User: The target is a Cupin 2 conserved barrel domain-containing protein from Actinomycetes, possibly just one domain of it: MTTNNLYTLADRLLEQAREARAGRASETVRGHGDRLRETVIALLAGQALNDHESPGEATLQVLRGEVRLTVPAGPDGTGGGEAALVAGDRTDIPPMRHGLSADTDAVVLLTVAL

The starting antibody Fv is: VH: QVQLQESGPGLVKPSETLSLTCTVSGFKKKNYLIHWVRQAPGKGLEWLGVIFTRGRTRYNTPFTSRLTISVDTSKNQFSLKLSSVTAADTAVYYCARMYKSAFDHWGQGTLVTVSS VL: EIVLTQSPDFQSVTPKEKVTITCRASQSVDKDLHWYQQKPDQSPKLLIKHATTLHSGIPSRFSGSGSGTDFTLTINSLEAEDAATYYCQQSYSRLLTFGQGTKLEIK

Folding the sequences together gives this model.
Amino acid sequence: MTTNNLYTLADRLLEQAREARAGRASETVRGHGDRLRETVIALLAGQALNDHESPGEATLQVLRGEVRLTVPAGPDGTGGGEAALVAGDRTDIPPMRHGLSADTDAVVLLTVAL
Amino acid sequence: QVQLQESGPGLVKPSETLSLTCTVSGFKKKNYLIHWVRQAPGKGLEWLGVIFTRGRTRYNTPFTSRLTISVDTSKNQFSLKLSSVTAADTAVYYCARMYKSAFDHWGQGTLVTVSS
Amino acid sequence: EIVLTQSPDFQSVTPKEKVTITCRASQSVDKDLHWYQQKPDQSPKLLIKHATTLHSGIPSRFSGSGSGTDFTLTINSLEAEDAATYYCQQSYSRLLTFGQGTKLEIK
Repeated sequence: MTTNNLYTLADRLLEQAREARAGRASETVRGHGDRLRETVIALLAGQALNDHESPGEATLQVLRGEVRLTVPAGPDGTGGGEAALVAGDRTDIPPMRHGLSADTDAVVLLTVAL
Repeated sequence: QVQLQESGPGLVKPSETLSLTCTVSGFKKKNYLIHWVRQAPGKGLEWLGVIFTRGRTRYNTPFTSRLTISVDTSKNQFSLKLSSVTAADTAVYYCARMYKSAFDHWGQGTLVTVSS
Repeated sequence: EIVLTQSPDFQSVTPKEKVTITCRASQSVDKDLHWYQQKPDQSPKLLIKHATTLHSGIPSRFSGSGSGTDFTLTINSLEAEDAATYYCQQSYSRLLTFGQGTKLEIK
């Protein structure tokens, strides 16, 4: 049985992000070989993850700080948008390409079901 | 080595637009943010705003209608425009690099005086 | 808006004494509080980051402590060159704020 305190992990990952050249750090808490995958990601203010598509159903939960989730507009100029999320917020990640950026130092939990 | 230098006119007439440039040299700005901070004579430091790596900005609340921060990545130049200035906008204007959440490098500052 | 209140506003100090400057936040900023030194006619200079971490090149007589709402900058064995104004600044909120400043002068 493996128990993780996500807030303790968030603090540790922020420390690691402060030392990392890219200003980011992550740890997979449930993943390799599993159908349900969970990764905790720390981003210092101004950092972002590249746009990508989710390989399955996904959710994002903010453990600390403020982030923005962005979806580009479609070819016809519709369907795009962004949402600001703060600690305690949780959202479904849309199945299309999306980006994530940090307005403050932030930590998120990404959950993906394959 | 990161260096920042502010430039622009030192005198601006009331109601006009204050326009400044910050030239950054050294590293690419991939892992840091450029903020603008000002200091009225004899007063404390006042944060103005920031531009994020994808071009979105965030401004301090009193300035949301008057402030524009932008970047020309081909020249490594950041710009600040503050419209409709008054004497209250007289200050030393700094650009500062935020790296790992702290302002570890500051420009020398440029004094802008708003006067007829 | 997170208000940072420094104390004292002004202090006249004798060299080699220990000096403490406080910064109180109107709400918790965890450890996202930083200290700067500004000498007359100069740009601010980073001293302490994340409440307690001494920035590279800063003399070890400077130290920082605190978490949450109450923070302290300490100068052990003050030197004459430490005469300056000191500012705390928080990065916890997306709207960054500075304390009003603490001016140190040498007696």

Where does it sit?

Advisor: The modelled site spans the target's helical R18 and E19, strand residues R64, E66 and R68, and loops around R21, L44 to Q47 and D103 to D105. All structures and effects here come from computation, not from experiment. Numbering is sequential along each chain, and each step starts from the template, the best design so far.

User: What does heavy K100->F/light D32->N do?

Advisor: Heavy K100 hydrogen-bonds to the backbone of target R18, E19 and A20 and rests against R18 and L44. Light D32 forms salt bridges with target R18 and R64, close to the like-charged D105. Predicted binding is far weaker, with no reliable pose. Phenylalanine cannot supply lysine's hydrogen bonds, a plausible cause, though the light change may contribute.

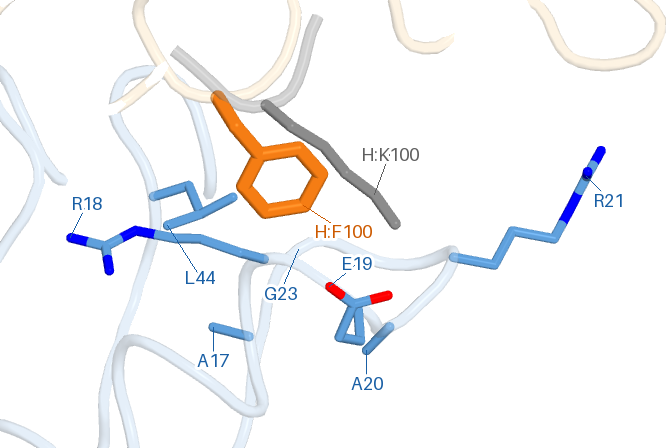
Heavy K100->F is overlaid on the earlier pose near target R18 to R21 and L44, with the old side chain gray, the new one orange and the target blue. These views use one predicted model apiece and draw its polar contacts as dashes; some don't hold up in repeat predictions, and the text doesn't count them.

User: And light D30->Y?

Advisor: This CDR-L1 aspartate makes a salt bridge with target R64. The change is predicted to strengthen binding greatly, and it enters the template. Tyrosine lies against R64, which suggests that this arginine is better served here by a broad aromatic surface than by an opposite charge.

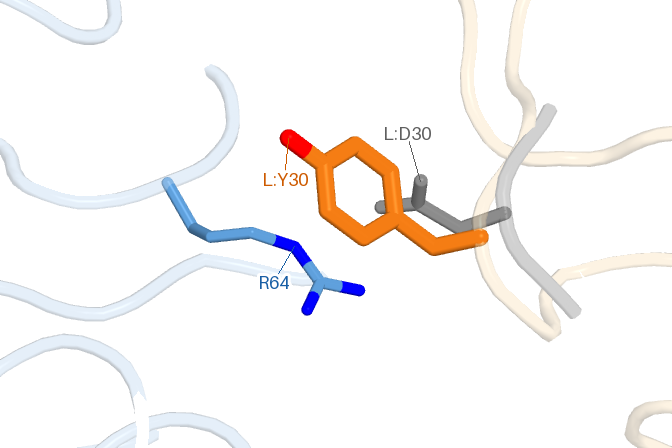
Light D30->Y is shown beside target R64.

User: What about heavy S101->G?

Advisor: The serine, in CDR-H3, hydrogen-bonds to target D105. Predicted binding becomes much weaker, and the antibody has no dependable placement. Glycine removes the hydroxyl and loosens the backbone, either of which could unsettle the loop.

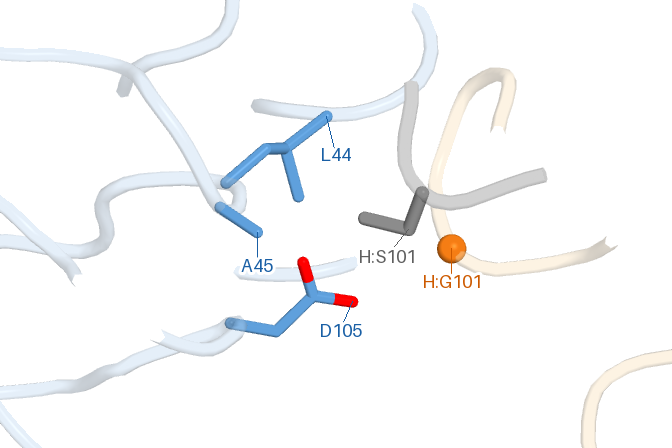
Heavy S101->G appears with target L44, A45 and D105.

User: How does heavy L33->M/heavy R56->S fare?

Advisor: Heavy L33 touches target A45 and G46, while heavy R56 pairs with target D103 and lies against R68 despite their like charges. This step is predicted to weaken binding, so the template stays. Methionine touches only G46, and serine hydrogen-bonds to R68. Among other shifts, light H50 gains a hydrogen bond to target D105, and heavy N31 loses its bond to target R21. The missing D103 salt bridge may be responsible, but neither change is isolated.

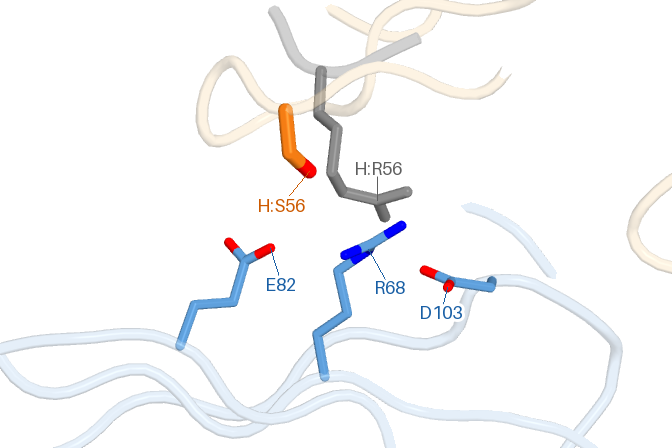
Heavy R56->S is shown among target R68, E82 and D103.

User: What happens with heavy N31->D?

Advisor: In CDR-H1, N31 hydrogen-bonds to the backbone of target R21 and has a backbone hydrogen bond with target Q47. Predicted binding is about the same, and the template keeps asparagine. Aspartate only grazes Q47, so those bonds seem to add little.

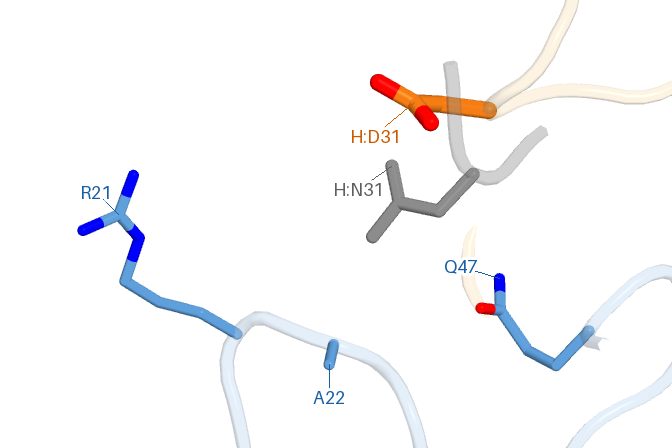
Heavy N31->D appears near target R21, A22 and Q47.

User: And heavy K29->V/heavy S101->G?

Advisor: Heavy K29 sits near the similarly positive target R21, and heavy S101 bonds to target D105. Predicted binding is far weaker, without a trustworthy pose. The glycine does this by itself, and any relief of repulsion from valine evidently fails to compensate.

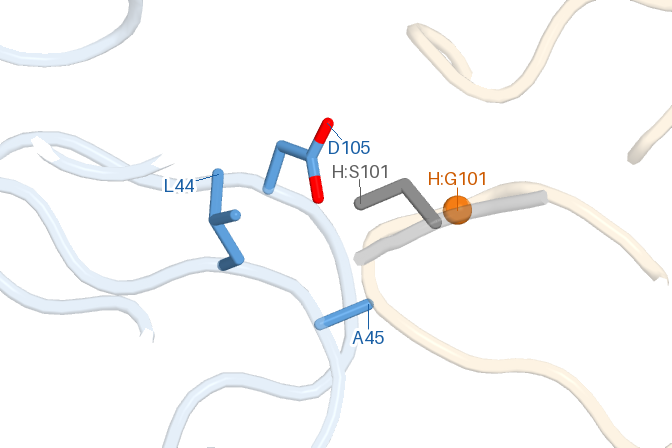
Heavy S101->G is drawn beside target L44, A45 and D105.

User: What comes of heavy F52->R/light R94->Y?

Advisor: Heavy F52 rests against target D103, and light R94 forms a salt bridge with target E66. The pair is predicted to weaken binding sharply. The new arginine bridges to D103 and bonds to the backbone of target A102, while tyrosine meets E66 without a charge. Heavy R56 swaps target D103 for E82, and heavy R54 loses target D51. An extra arginine may crowd an already positive CDR-H2, though the lost E66 pairing could matter as much.

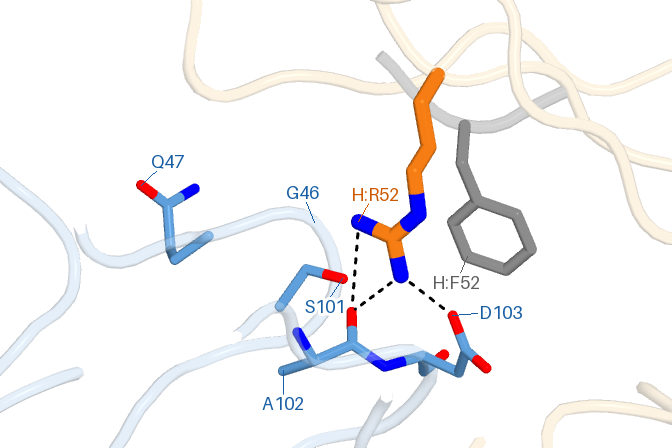
Heavy F52->R is shown with target G46, Q47, A102 and D103.

User: How about heavy R54->S/light D32->Q?

Advisor: Heavy R54 pairs with target D51. Light D32 pairs with target R18 and R64 but lies near the negative D105. Predicted binding is stronger, and both changes join the template. Serine has no lasting contact, while glutamine nestles against D105 and hydrogen-bonds to it. Replacing repulsion with a hydrogen bond plausibly outweighs the lost salt bridges, although the credit cannot be divided between the changes.

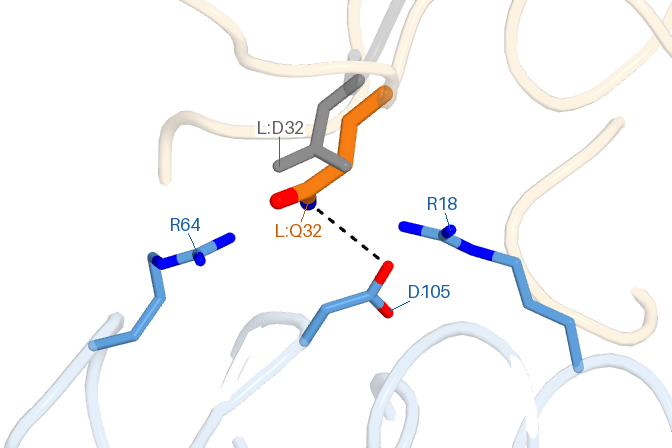
Light D32->Q appears among target R18, R64 and D105.

User: What does heavy S101->G do on this template?

Advisor: The serine still bonds to target D105, now alongside light Q32. Once more, predicted binding is much weaker and no convincing pose emerges. The glutamine apparently cannot stand in for the serine.

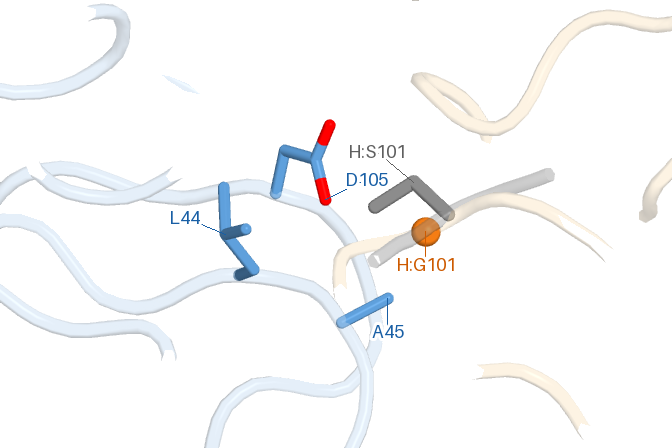
Heavy S101->G is shown near target L44, A45 and D105.

User: And heavy K28->S?

Advisor: This CDR-H1 lysine has no persistent contact with the target. The change leaves predicted binding essentially unchanged and is not kept. Serine finds no partner either, as suits a position outside the interface.

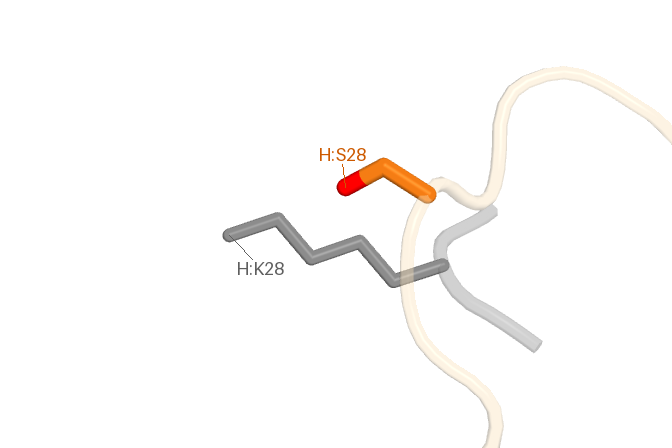
Heavy K28->S is shown with no target residue close enough to draw.

User: What about heavy N31->M/light Y30->T?

Advisor: Heavy N31 bonds to the backbone of target R21, and light Y30 lies against target R64. Together the changes are predicted to weaken binding greatly, leaving the pose uncertain. Since heavy position 31 tolerates aspartate, I suspect the loss of the aromatic ring, but methionine could also fit poorly.

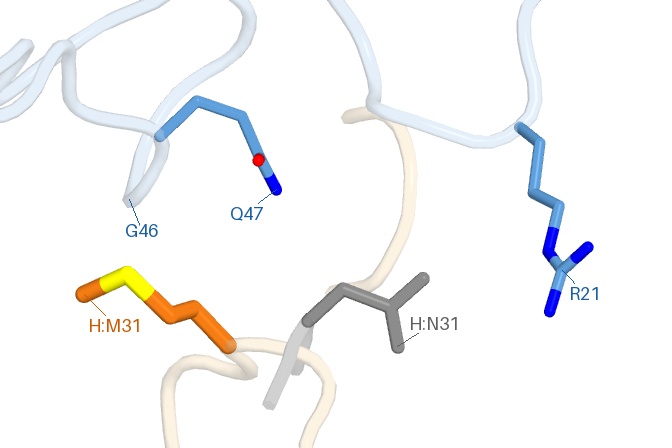
Heavy N31->M appears beside target R21, G46 and Q47.

User: How does heavy S101->Y turn out?

Advisor: It replaces the small hydroxyl side chain bonded to target D105 with a large one. Predicted binding is far weaker, and no contacts can be assigned reliably. The ring is probably too bulky to put its hydroxyl where serine's sits.

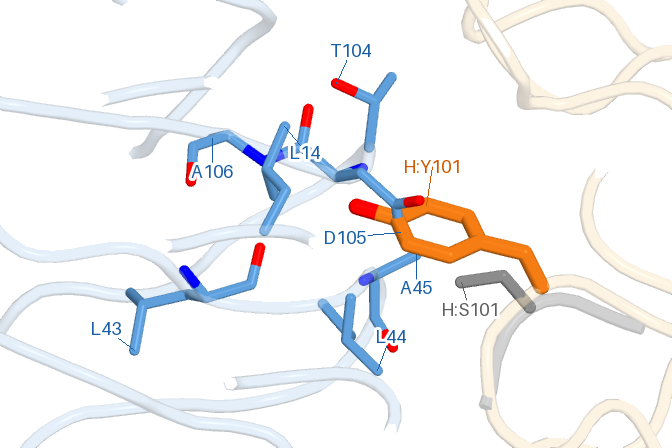
Heavy S101->Y is overlaid on the earlier pose near target L14, L43 to A45 and T104 to A106.

User: And heavy L33->Q/light R94->L?

Advisor: Heavy L33 contacts target G46, and light R94, in CDR-L3, pairs with target E66. This step gives much weaker predicted binding and no settled pose. It makes a nonpolar contact polar and removes the charge that meets E66, and either could be costly.

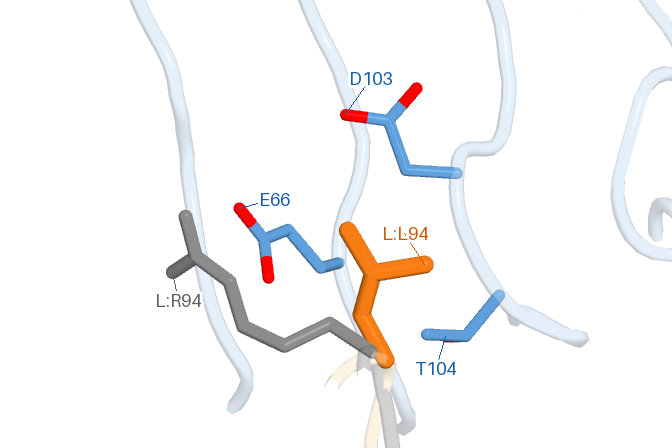
Light R94->L is shown with target E66, D103 and T104.

User: What does heavy K100->V do?

Advisor: In this template the lysine bonds to the backbone of target R18 and A20 and leans on R18 and L44. Valine is predicted to weaken binding severely, with no credible placement. This change stands alone, so it points to a need for lysine's reach and its hydrogen-bonding tip.

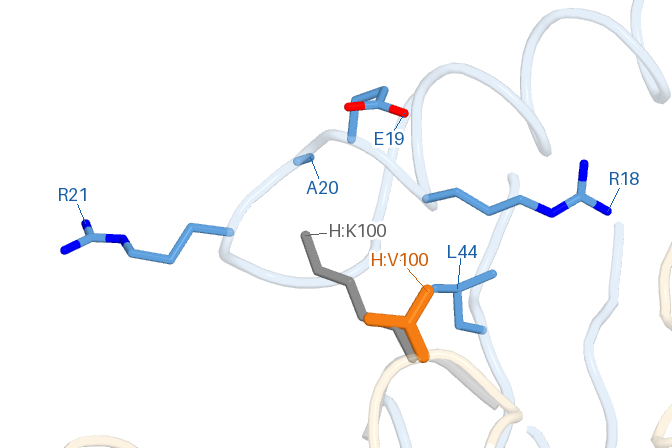
Heavy K100->V is laid onto the earlier pose beside target R18 to R21 and L44.

User: What happens with heavy R56->N/light Y30->F?

Advisor: Heavy R56 bridges to target D103 and lies along R68, while light Y30 contacts target R64. Predicted binding is far weaker, and the pose is unresolved. Phenylalanine keeps the ring, so the shorter, neutral asparagine seems the likelier cause, though tyrosine's hydroxyl may matter too.

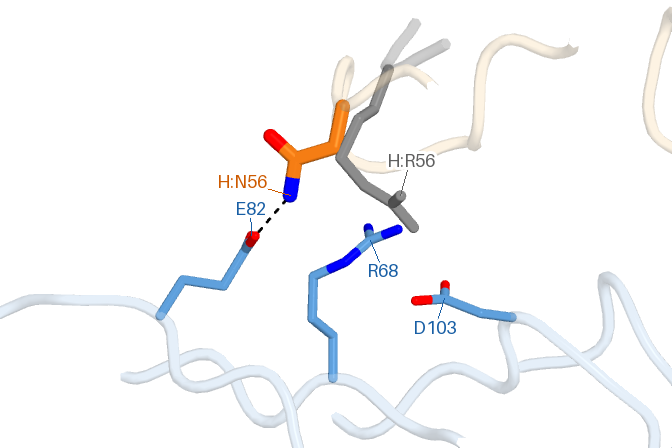
Heavy R56->N appears among target R68, E82 and D103.

User: How about heavy L33->Y/heavy S101->V?

Advisor: The leucine touches target G46, and the serine bonds to target D105. The combination is predicted to weaken binding greatly and yields no reliable complex. Valine's side chain cannot hydrogen-bond to D105, and tyrosine may add crowding near G46.

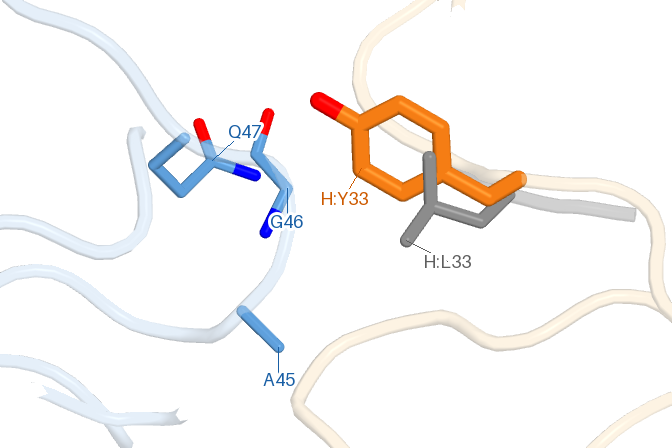
Heavy L33->Y is overlaid on the earlier pose near target A45, G46 and Q47.

User: And heavy R56->G/heavy S101->G?

Advisor: Heavy R56 engages target D103 and R68, and heavy S101 engages target D105. Predicted binding is much weaker, with no dependable pose. Both aspartates lose a partner, but the serine change is damaging enough alone that this says little about R56.

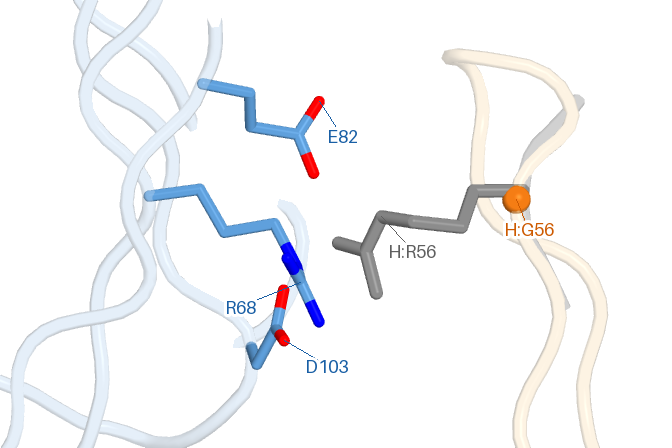
Heavy R56->G is laid onto the earlier pose beside target R68, E82 and D103.

User: Which design is best overall?

Advisor: It carries heavy R54->S/light D30->Y/light D32->Q: VH: QVQLQESGPGLVKPSETLSLTCTVSGFKKKNYLIHWVRQAPGKGLEWLGVIFTSGRTRYNTPFTSRLTISVDTSKNQFSLKLSSVTAADTAVYYCARMYKSAFDHWGQGTLVTVSS VL: EIVLTQSPDFQSVTPKEKVTITCRASQSVYKQLHWYQQKPDQSPKLLIKHATTLHSGIPSRFSGSGSGTDFTLTINSLEAEDAATYYCQQSYSRLLTFGQGTKLEIK

Its predicted binding is far stronger than the starting design's, with moderate confidence in the modelled interface.

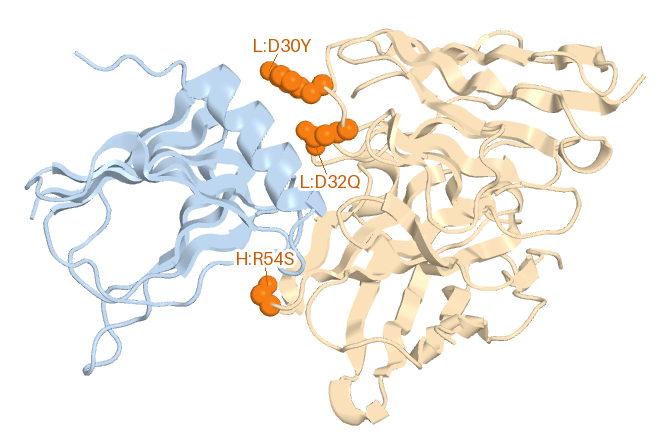
The whole final complex shows the target in pale blue, the binder in pale orange and the side chains that differ from the start as orange spheres.

User: What does this target want from a binder?

Advisor: The clearest predictions favor lysine at heavy 100, reaching the target backbone at R18 and A20, a small serine at heavy 101 for target D105, and tyrosine at light 30 against target R64.

On the less direct evidence of paired changes, they favor neutral glutamine at light 32 beside target D105, and arginines at heavy 56 and light 94 for target D103 and E66. Heavy R58 also bridges to those acids but is never varied. Nonpolar heavy L33 and F52 seem worth keeping against target G46 and D103.

Heavy 28 and 31 each tolerate a polar replacement, and heavy 54's salt bridge looks dispensable. The predictions argue against glycine or bulk at heavy 101 and hydrophobic replacements at heavy 100, and more tentatively against an acid near target D105 or an extra arginine at heavy 52.